Side-chain swaps in a minibinder against a MarR family regulator

Our target is a DNA-binding MarR family transcriptional regulator from Actinomycetes: MISFGPELVGRTEKTLGALLHRNLVDTGLDEREYVTLRVASTLTSTEDLSDAVFARAHFTEAAELVATLTERGLLSHGRLSPTGSALLDRILSRAAGQSAAIWSGLPDADVATTTRVLNTVLARADAVLSE

We start from this 77-residue minibinder: SYLFGDDITEEQAKQRYALYEAALEEAERTGGTISREDLEGMRAGNPYFAPKFAPPELKRKLERFARAHERQVRRQQ

Predicted starting complex, target first:
């Protein structure tokens, strides 16, 4: 239907984003706040959250996001609070069935080829950005 | 986007479970409450996807709080 290329990749990303938005509707989070909580959930004991959000998600407003989520009680001392962790877990629980429906059962050979091709494209795009 | 994450590591799962245990212990000591939404999240999310790392006592504590919450909610019709 859609050939491999920028349109297919973009449509895939936009469609997955729409599912995320739907899962966030009753949570009071926007997408950037959700991603900030996801980064917090994988933060090592030595990492600074604001720095990790900037480095991993490229949000220039990382410090503001961390401050906002802290004021809401979802973060505490630059880490997930129990409330923030529980909210994230509710969202991920909603997504678990969606993830299984979308990603399970793909042939291993197809996944391996797609992984190689998309990582190649990503590396080339990153190189162009650095020129 | 981060919508669909990979499985968390053993260390990440243990940290999440310890966070929940500490919150439940604090609530017990102070007579505080844990909201229904928070209890639901603690039972369901990423720690749920790696249950082999969950302390046995955490599940029992969550159930006790869920029952206590139900008892505190009185019928009003």
């Amino acid at each position: 239907m859609i050939s491999f290329g920028p349109e297919l990749v973009g449509r895939t990303e936009k469609t997955l984003g729409a599912l995320l938005h739907r899962n966030l509707v009753d949570t009071g989070l926007d997408e950037r706040e959700y991603v900030t909580l996801r980064v917090a959930s994988t933060l090592t004991s030595t990492e600074d959250l604001s720095d990790a959000v900037f480095a991993r998600a490229h949000f220039t407003e990382a410090a503001e996001l961390v401050a906002t989520l802290t004021e809401r009680g979802l973060l505490s001392h630059g880490r997930l609070s129990p409330t923030g962790s529980a909210l994230l877990d509710r969202i991920l629980s909603r997504a678990a069935g969606q993830s299984a429906a979308i990603w399970s059962g793909l042939p291993d050979a197809d996944v391996a080829t797609t992984t190689r091709v998309l990582n190649t494209v990503l590396a080339r795009a990153d190189a162009v950005l650095s020129e | 986007s981060y919508l669909f994450g990979d499985d968390i590591t053993e260390e990440q799962a243990k940290q999440r479970y310890a966070l929940y245990e500490a919150a439940l212990e604090e609530a017990e000591r102070t007579g505080g409450t844990i909201s229904r939404e928070d209890l639901e999240g603690m039972r369901a999310g990423n720690p749920y996807f790696a249950p082999k790392f969950a302390p046995p006592e955490l599940k029992r504590k969550l159930e006790r709080f869920a029952r206590a919450h139900e008892r505190q909610v009185r019928r009003q019709q």

The site is mostly helical. The binder's opening loop lies against a largely hydrophobic patch that includes target Leu16, Leu19, Leu20 and Val35. Its first two helices meet a more polar stretch, from target Pro82 through Ser85 and Asp89 to Arg90. All structures and outcomes here come from computation, not measurement. Each trial modifies the best design so far, the incumbent.

1. Histidine in place of binder Gly41, with arginine in place of Asn46, is predicted to render the binder far less potent. Gly41 grazes target Ala86, Asp89 and Arg90, while Asn46 rests on target Leu92. The variant has no reliable placement, so crowding by the larger side chains is only an inference. We keep the starting design.

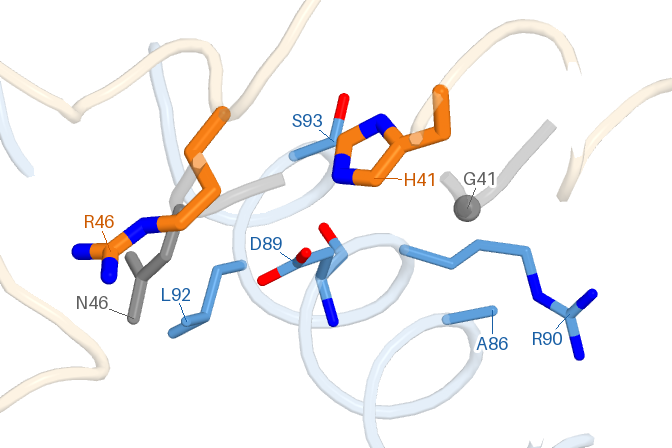
Histidine and arginine in place of binder Gly41 and Asn46, with old side chains gray, new ones orange, and target residues, including Asp89, Arg90 and Leu92, blue. In every panel, a dashed line is a polar contact in that particular model; the text counts only contacts that most of the models share.

2. The variant with serine in place of binder Phe4 and isoleucine in place of Tyr20 is expected to bind much less strongly. Phe4 nestles among target Leu16, Leu19 and Ala95, and Tyr20 hydrogen-bonds to target Ser85, Ala86 and Asp89. No dependable complex emerges. Serine lacks the greasy ring and isoleucine the hydroxyl, so either could be responsible, and neither is kept.

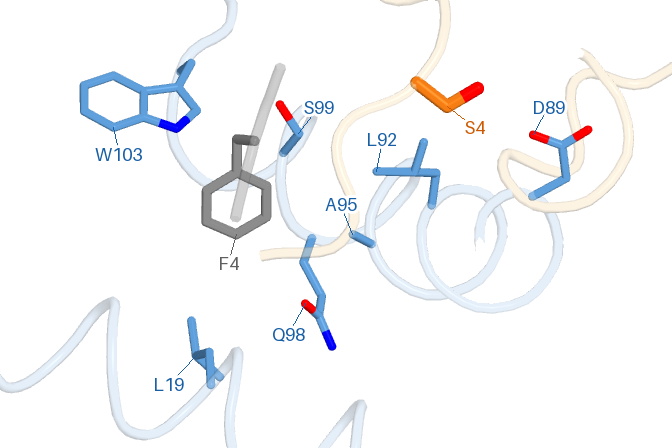
Serine in place of binder Phe4, overlaid on the earlier pose near target Leu19, Ala95 and Ser99.

3. Here aspartate in place of binder Glu37, with glutamate in place of Gln72, raises predicted binding. Glu37 makes a backbone hydrogen bond to target Arg90, whereas Asp37 lies against that residue. Position 72, in the third helix, has no lasting contact either way. The shorter acid may fit the arginine better, though the swaps are not separated. This becomes the incumbent.

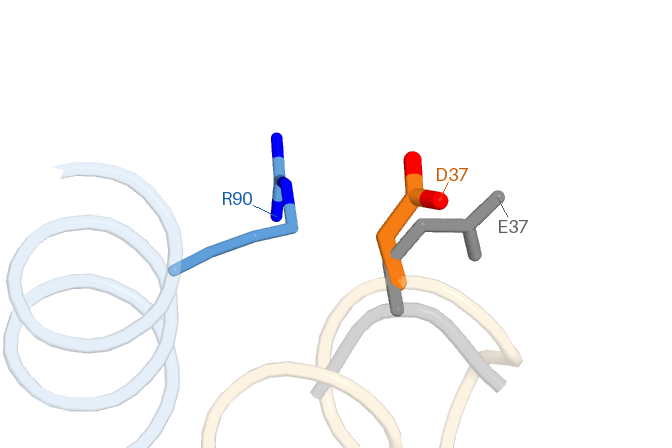
Aspartate in place of binder Glu37, beside target Arg90.

4. We log tryptophan in place of binder Tyr2, alanine in place of Gly45 and proline in place of Ala50. Predicted affinity worsens sharply. Tyr2 leans on target Leu20; Trp2 reaches target Val35, Val39, Arg56 and Ala57, with backbone hydrogen bonds to Tyr34 and Arg38. Neither Ala45 nor Pro50 holds a contact, and binder Glu40 slips off target Arg90. These contacts hardly explain so large a loss. The incumbent stays.

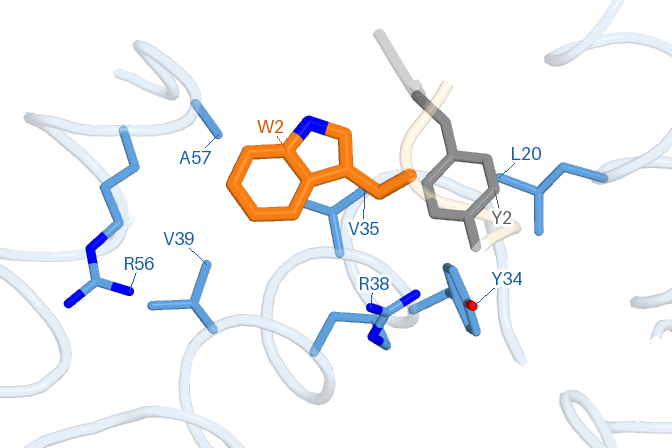
Tryptophan in place of binder Tyr2, among target Leu20, Val35, Val39 and Arg56.

5. Tryptophan in place of binder Tyr2, now with alanine in place of His69, favors modelled binding. Trp2 again trades target Leu20 for Val35, Val39 and Ala57, a nonpolar surface suited to its broad ring, and makes the same backbone bonds. Binder Leu3 picks up target Leu19 and Leu20, while position 69 stays out of contact. Both swaps carry forward, and suspicion for the previous loss shifts toward Ala45 or Pro50.

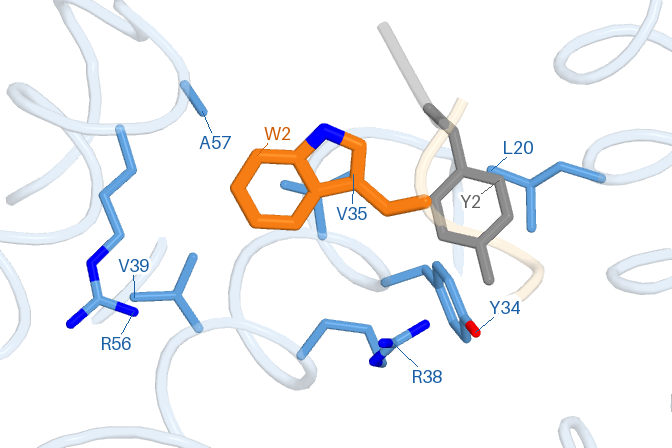
Tryptophan in place of binder Tyr2, with target Tyr34, Val35, Arg38 and Ala57.

6. Alanine in place of both binder Arg36 and Gly45, with arginine in place of Asn46, is expected to leave the binder far less potent than the incumbent. Arg36 has no stable partner on the target, but Gly45 and Asn46 both brush target Asp89. The variant cannot be placed with confidence and is dropped. Perhaps this face of the second helix has little room to spare.

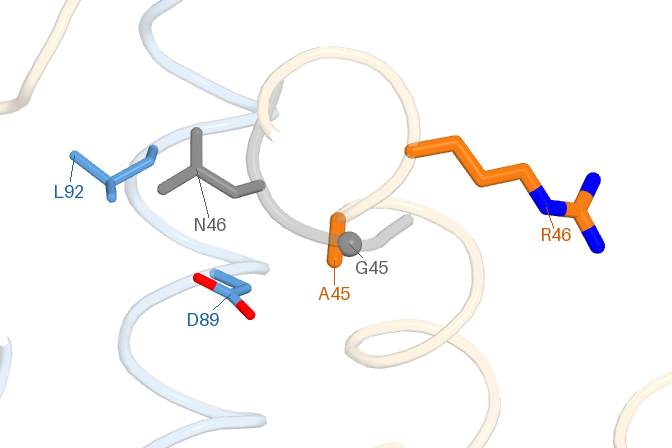
Alanine and arginine in place of binder Gly45 and Asn46, near target Asp89 and Leu92.

7. The variant with leucine in place of binder Arg43 and alanine in place of Gly45 is predicted to bind less strongly. Position 43 makes no persistent contact in either form. Where Gly45 skims target Asp89, Ala45 presses against it. A methyl group may be unwelcome beside that charge, although losing the arginine could also affect the binder's own helix. We keep the incumbent.

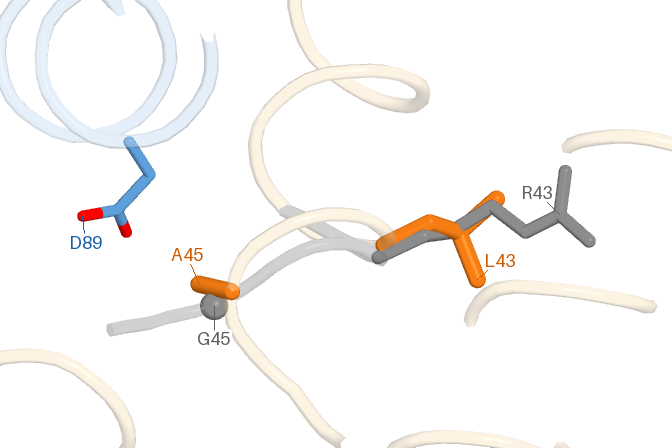
Leucine and alanine in place of binder Arg43 and Gly45, with target Asp89.

8. Here arginine in place of binder Asn46, with proline in place of Ala50, greatly lowers expected binding. Asn46 lightly touches target Asp89 and Leu92, and Ala50 sits in a loop without regular contact. No credible arrangement is found, and we discard both swaps. Arg46 has now fared badly with different companions, which suggests a poor fit despite the nearby acid, though it is never tested alone.

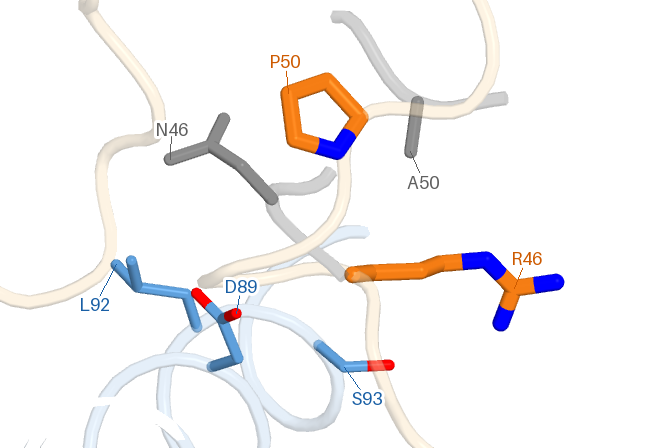
Arginine and proline in place of binder Asn46 and Ala50, overlaid on the earlier pose by target Asp89, Leu92 and Ser93.

9. We log isoleucine in place of binder Leu3 and aspartate in place of both Glu40 and Gly41. Computed affinity falls steeply. Leu3 fits against target Leu19, Leu20, Asn23 and Ala95, and Glu40 lies along target Arg90. The variant's position is uncertain. Asp41 might be repelled by target Asp89, but altered branching at 3 or shorter reach at 40 could matter too. Nothing carries forward.

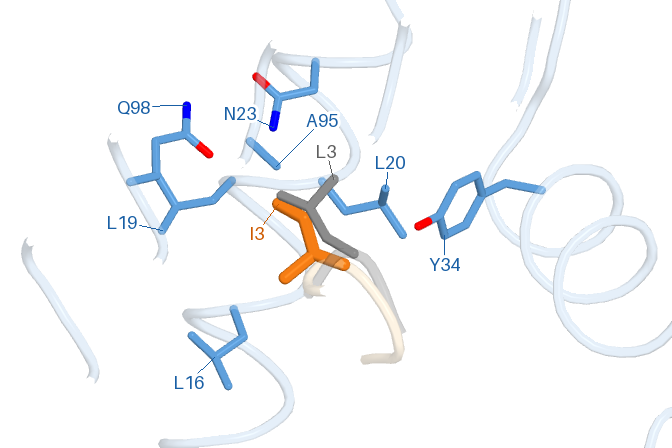
Isoleucine in place of binder Leu3, near target Leu19, Leu20, Asn23 and Ala95.

10. Serine in place of binder Asp7, with isoleucine in place of Arg16, strongly disfavors predicted binding. Asp7 has no sustained contact, whereas Arg16, on the first helix, hydrogen-bonds to target Ser85 and forms a salt bridge with Asp89. An isoleucine side chain can do neither, which is the likelier reason that no convincing complex forms. The incumbent stands.

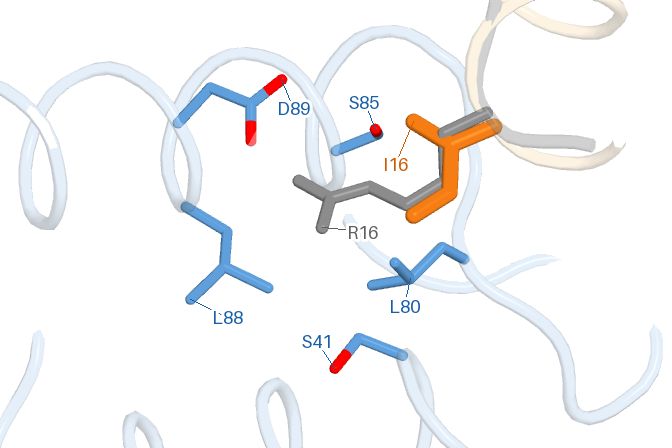
Isoleucine in place of binder Arg16, overlaid on the earlier pose beside target Leu80, Ser85 and Asp89.

11. Tyrosine in place of binder Phe4, leucine in place of Ile8 and tryptophan in place of Tyr20 are predicted to render the binder much less potent. Phe4 occupies a pocket lined by target Leu16, Leu19 and Trp103, while Ile8 only grazes target Ser41 and Thr42. Lacking a trustworthy structure, we can only suspect the cost of burying a hydroxyl at 4 or losing Tyr20's hydrogen bonds. We set these swaps aside.

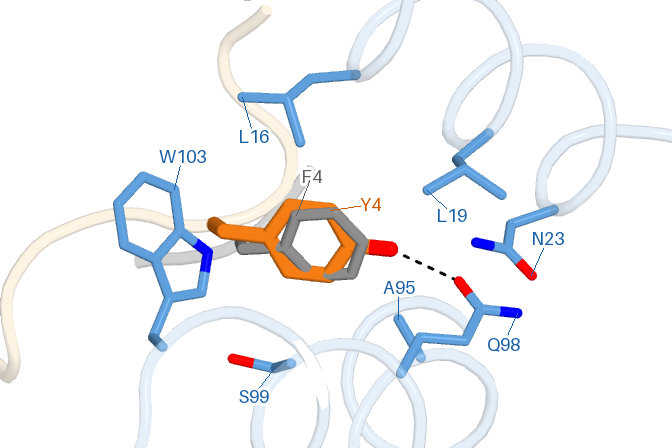
Tyrosine in place of binder Phe4, among target Leu16, Leu19, Ala95 and Trp103.

12. The variant with tyrosine in place of binder Trp2, methionine in place of Leu19 and lysine in place of Pro47 is predicted to bind more strongly. Tyr2 gives up target Tyr34 and Ala57 but holds Val35, Arg38 and Val39. Position 19 moves from target Leu80 and Ser81 to Pro82. Lys47 loses proline's contact with target Leu92, yet binder Phe49 now meets that leucine, and binder Ala44 meets target Asp89. Removing a proline may let the second helix settle, though no single swap can take the credit. This is our new incumbent.

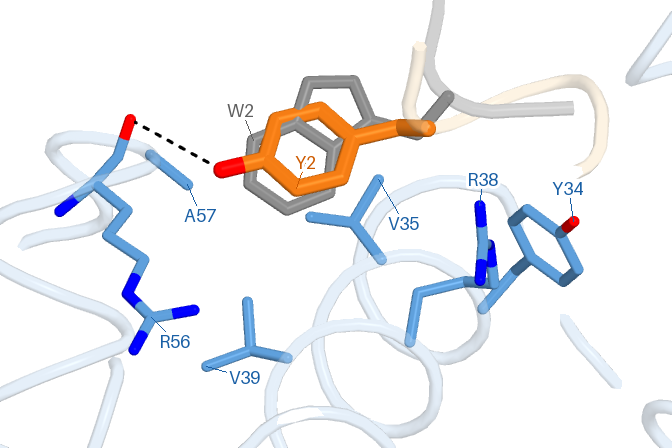
Tyrosine in place of binder Trp2, beside target Val35, Arg38 and Val39.

13. Here glutamate in place of binder Asp37, with proline in place of Lys47, lowers modelled binding. Both restore starting residues. Glu37 adds a backbone hydrogen bond to target Arg90, and Pro47 touches target Leu92 and Ser93. However, binder Arg16 and Ala44 no longer sit snugly against target Asp89, which may outweigh those gains. We retain Asp37 and Lys47.

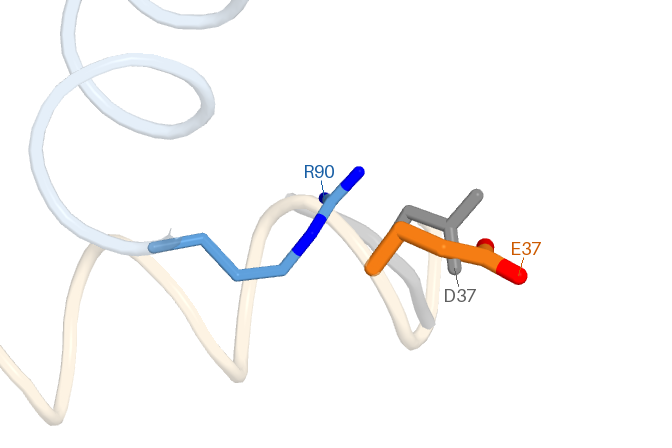
Glutamate in place of binder Asp37, next to target Arg90.

14. We log phenylalanine in place of binder Tyr20 and proline in place of Gly41. Expected affinity is far worse. Phenylalanine lacks the hydroxyl that Tyr20 offers to target Ser85 and Asp89, and proline could distort the second helix where Gly41 approaches target Ala86. Either might explain why the variant finds no clear position. The incumbent remains.

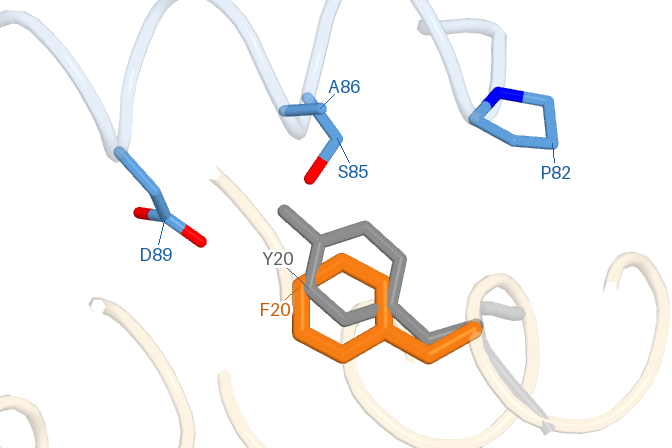
Phenylalanine in place of binder Tyr20, overlaid on the earlier pose near target Ser85, Ala86 and Asp89.

15. Within the binding region, leucine in place of binder Tyr2, methionine in place of Leu3 and tyrosine in place of Met19 heavily disfavor computed binding. Tyr2 covers target Val35 and Val39, Leu3 meets target Leu16 and Leu20, and Met19 rests on target Pro82. The replacements can all make nonpolar contacts, yet give no reliable complex, so shape probably matters too. None is kept.

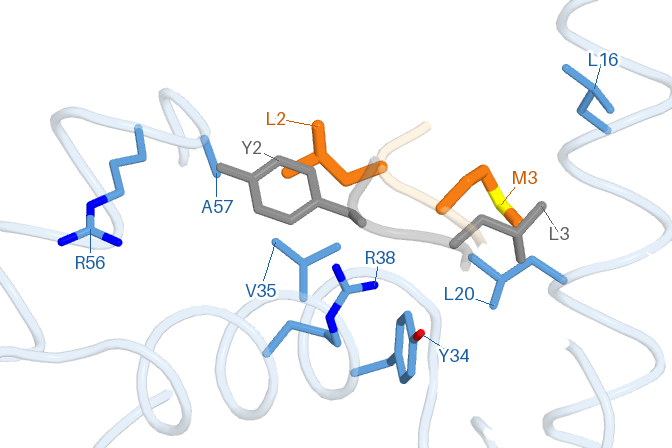
Leucine and methionine in place of binder Tyr2 and Leu3, with target Leu16, Leu20, Val35 and Arg38.

16. Alanine in place of binder Asp6, with glutamate in place of Asp38, is expected to make the binder far less potent. Position 6 still brushes target Arg38, and position 38 still hydrogen-bonds to target Thr83, so the local contacts leave the drop unexplained. Elsewhere, the opening loop shifts its contacts, and binder Arg16 and Ala44 lose their close fit against target Asp89. The longer acid might displace its helix, or the lost charge might matter. The incumbent holds.

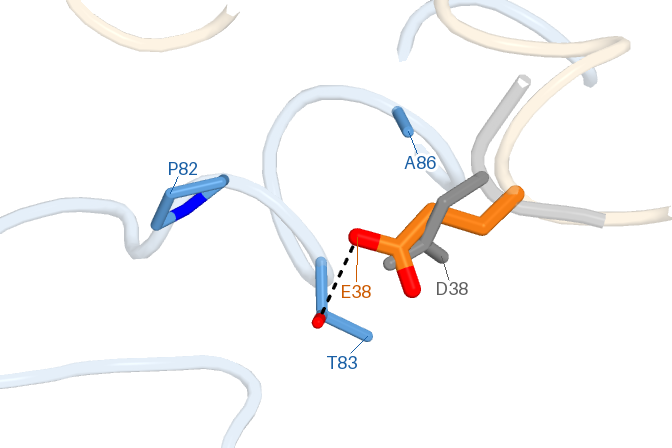
Glutamate in place of binder Asp38, by target Pro82, Thr83 and Ala86.

The best design overall comes from trial 12 and is predicted to bind far better than the start. It differs by Met19, Asp37, Lys47, Ala69 and Glu72: SYLFGDDITEEQAKQRYAMYEAALEEAERTGGTISRDDLEGMRAGNKYFAPKFAPPELKRKLERFARAAEREVRRQQ

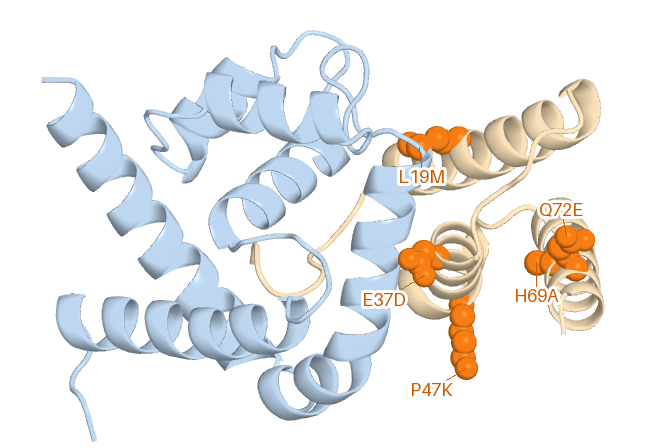
The final complex, with the target pale blue, the binder pale orange and side chains that differ from the start as orange spheres.

So what does this target want? At its hydrophobic patch, the predictions favor an aromatic residue at binder position 2, either tyrosine or tryptophan, followed by Leu3 and Phe4. At the polar stretch, they favor binder Arg16 and Tyr20 bonding to target Ser85 and Asp89, and short acids at binder 37 and 38 facing target Arg90 and Thr83. Around these, binder Met19 covers target Pro82, and binder Tyr48 and Phe49 cover target Leu92.

The predictions argue against enlarging binder Gly41 or Gly45, placing arginine at 46, putting proline in or just after the second helix, or stripping the polar groups from 16 and 20. Because the swaps come in groups, each warning is an inference, and an added contact alone is no promise of better predicted binding.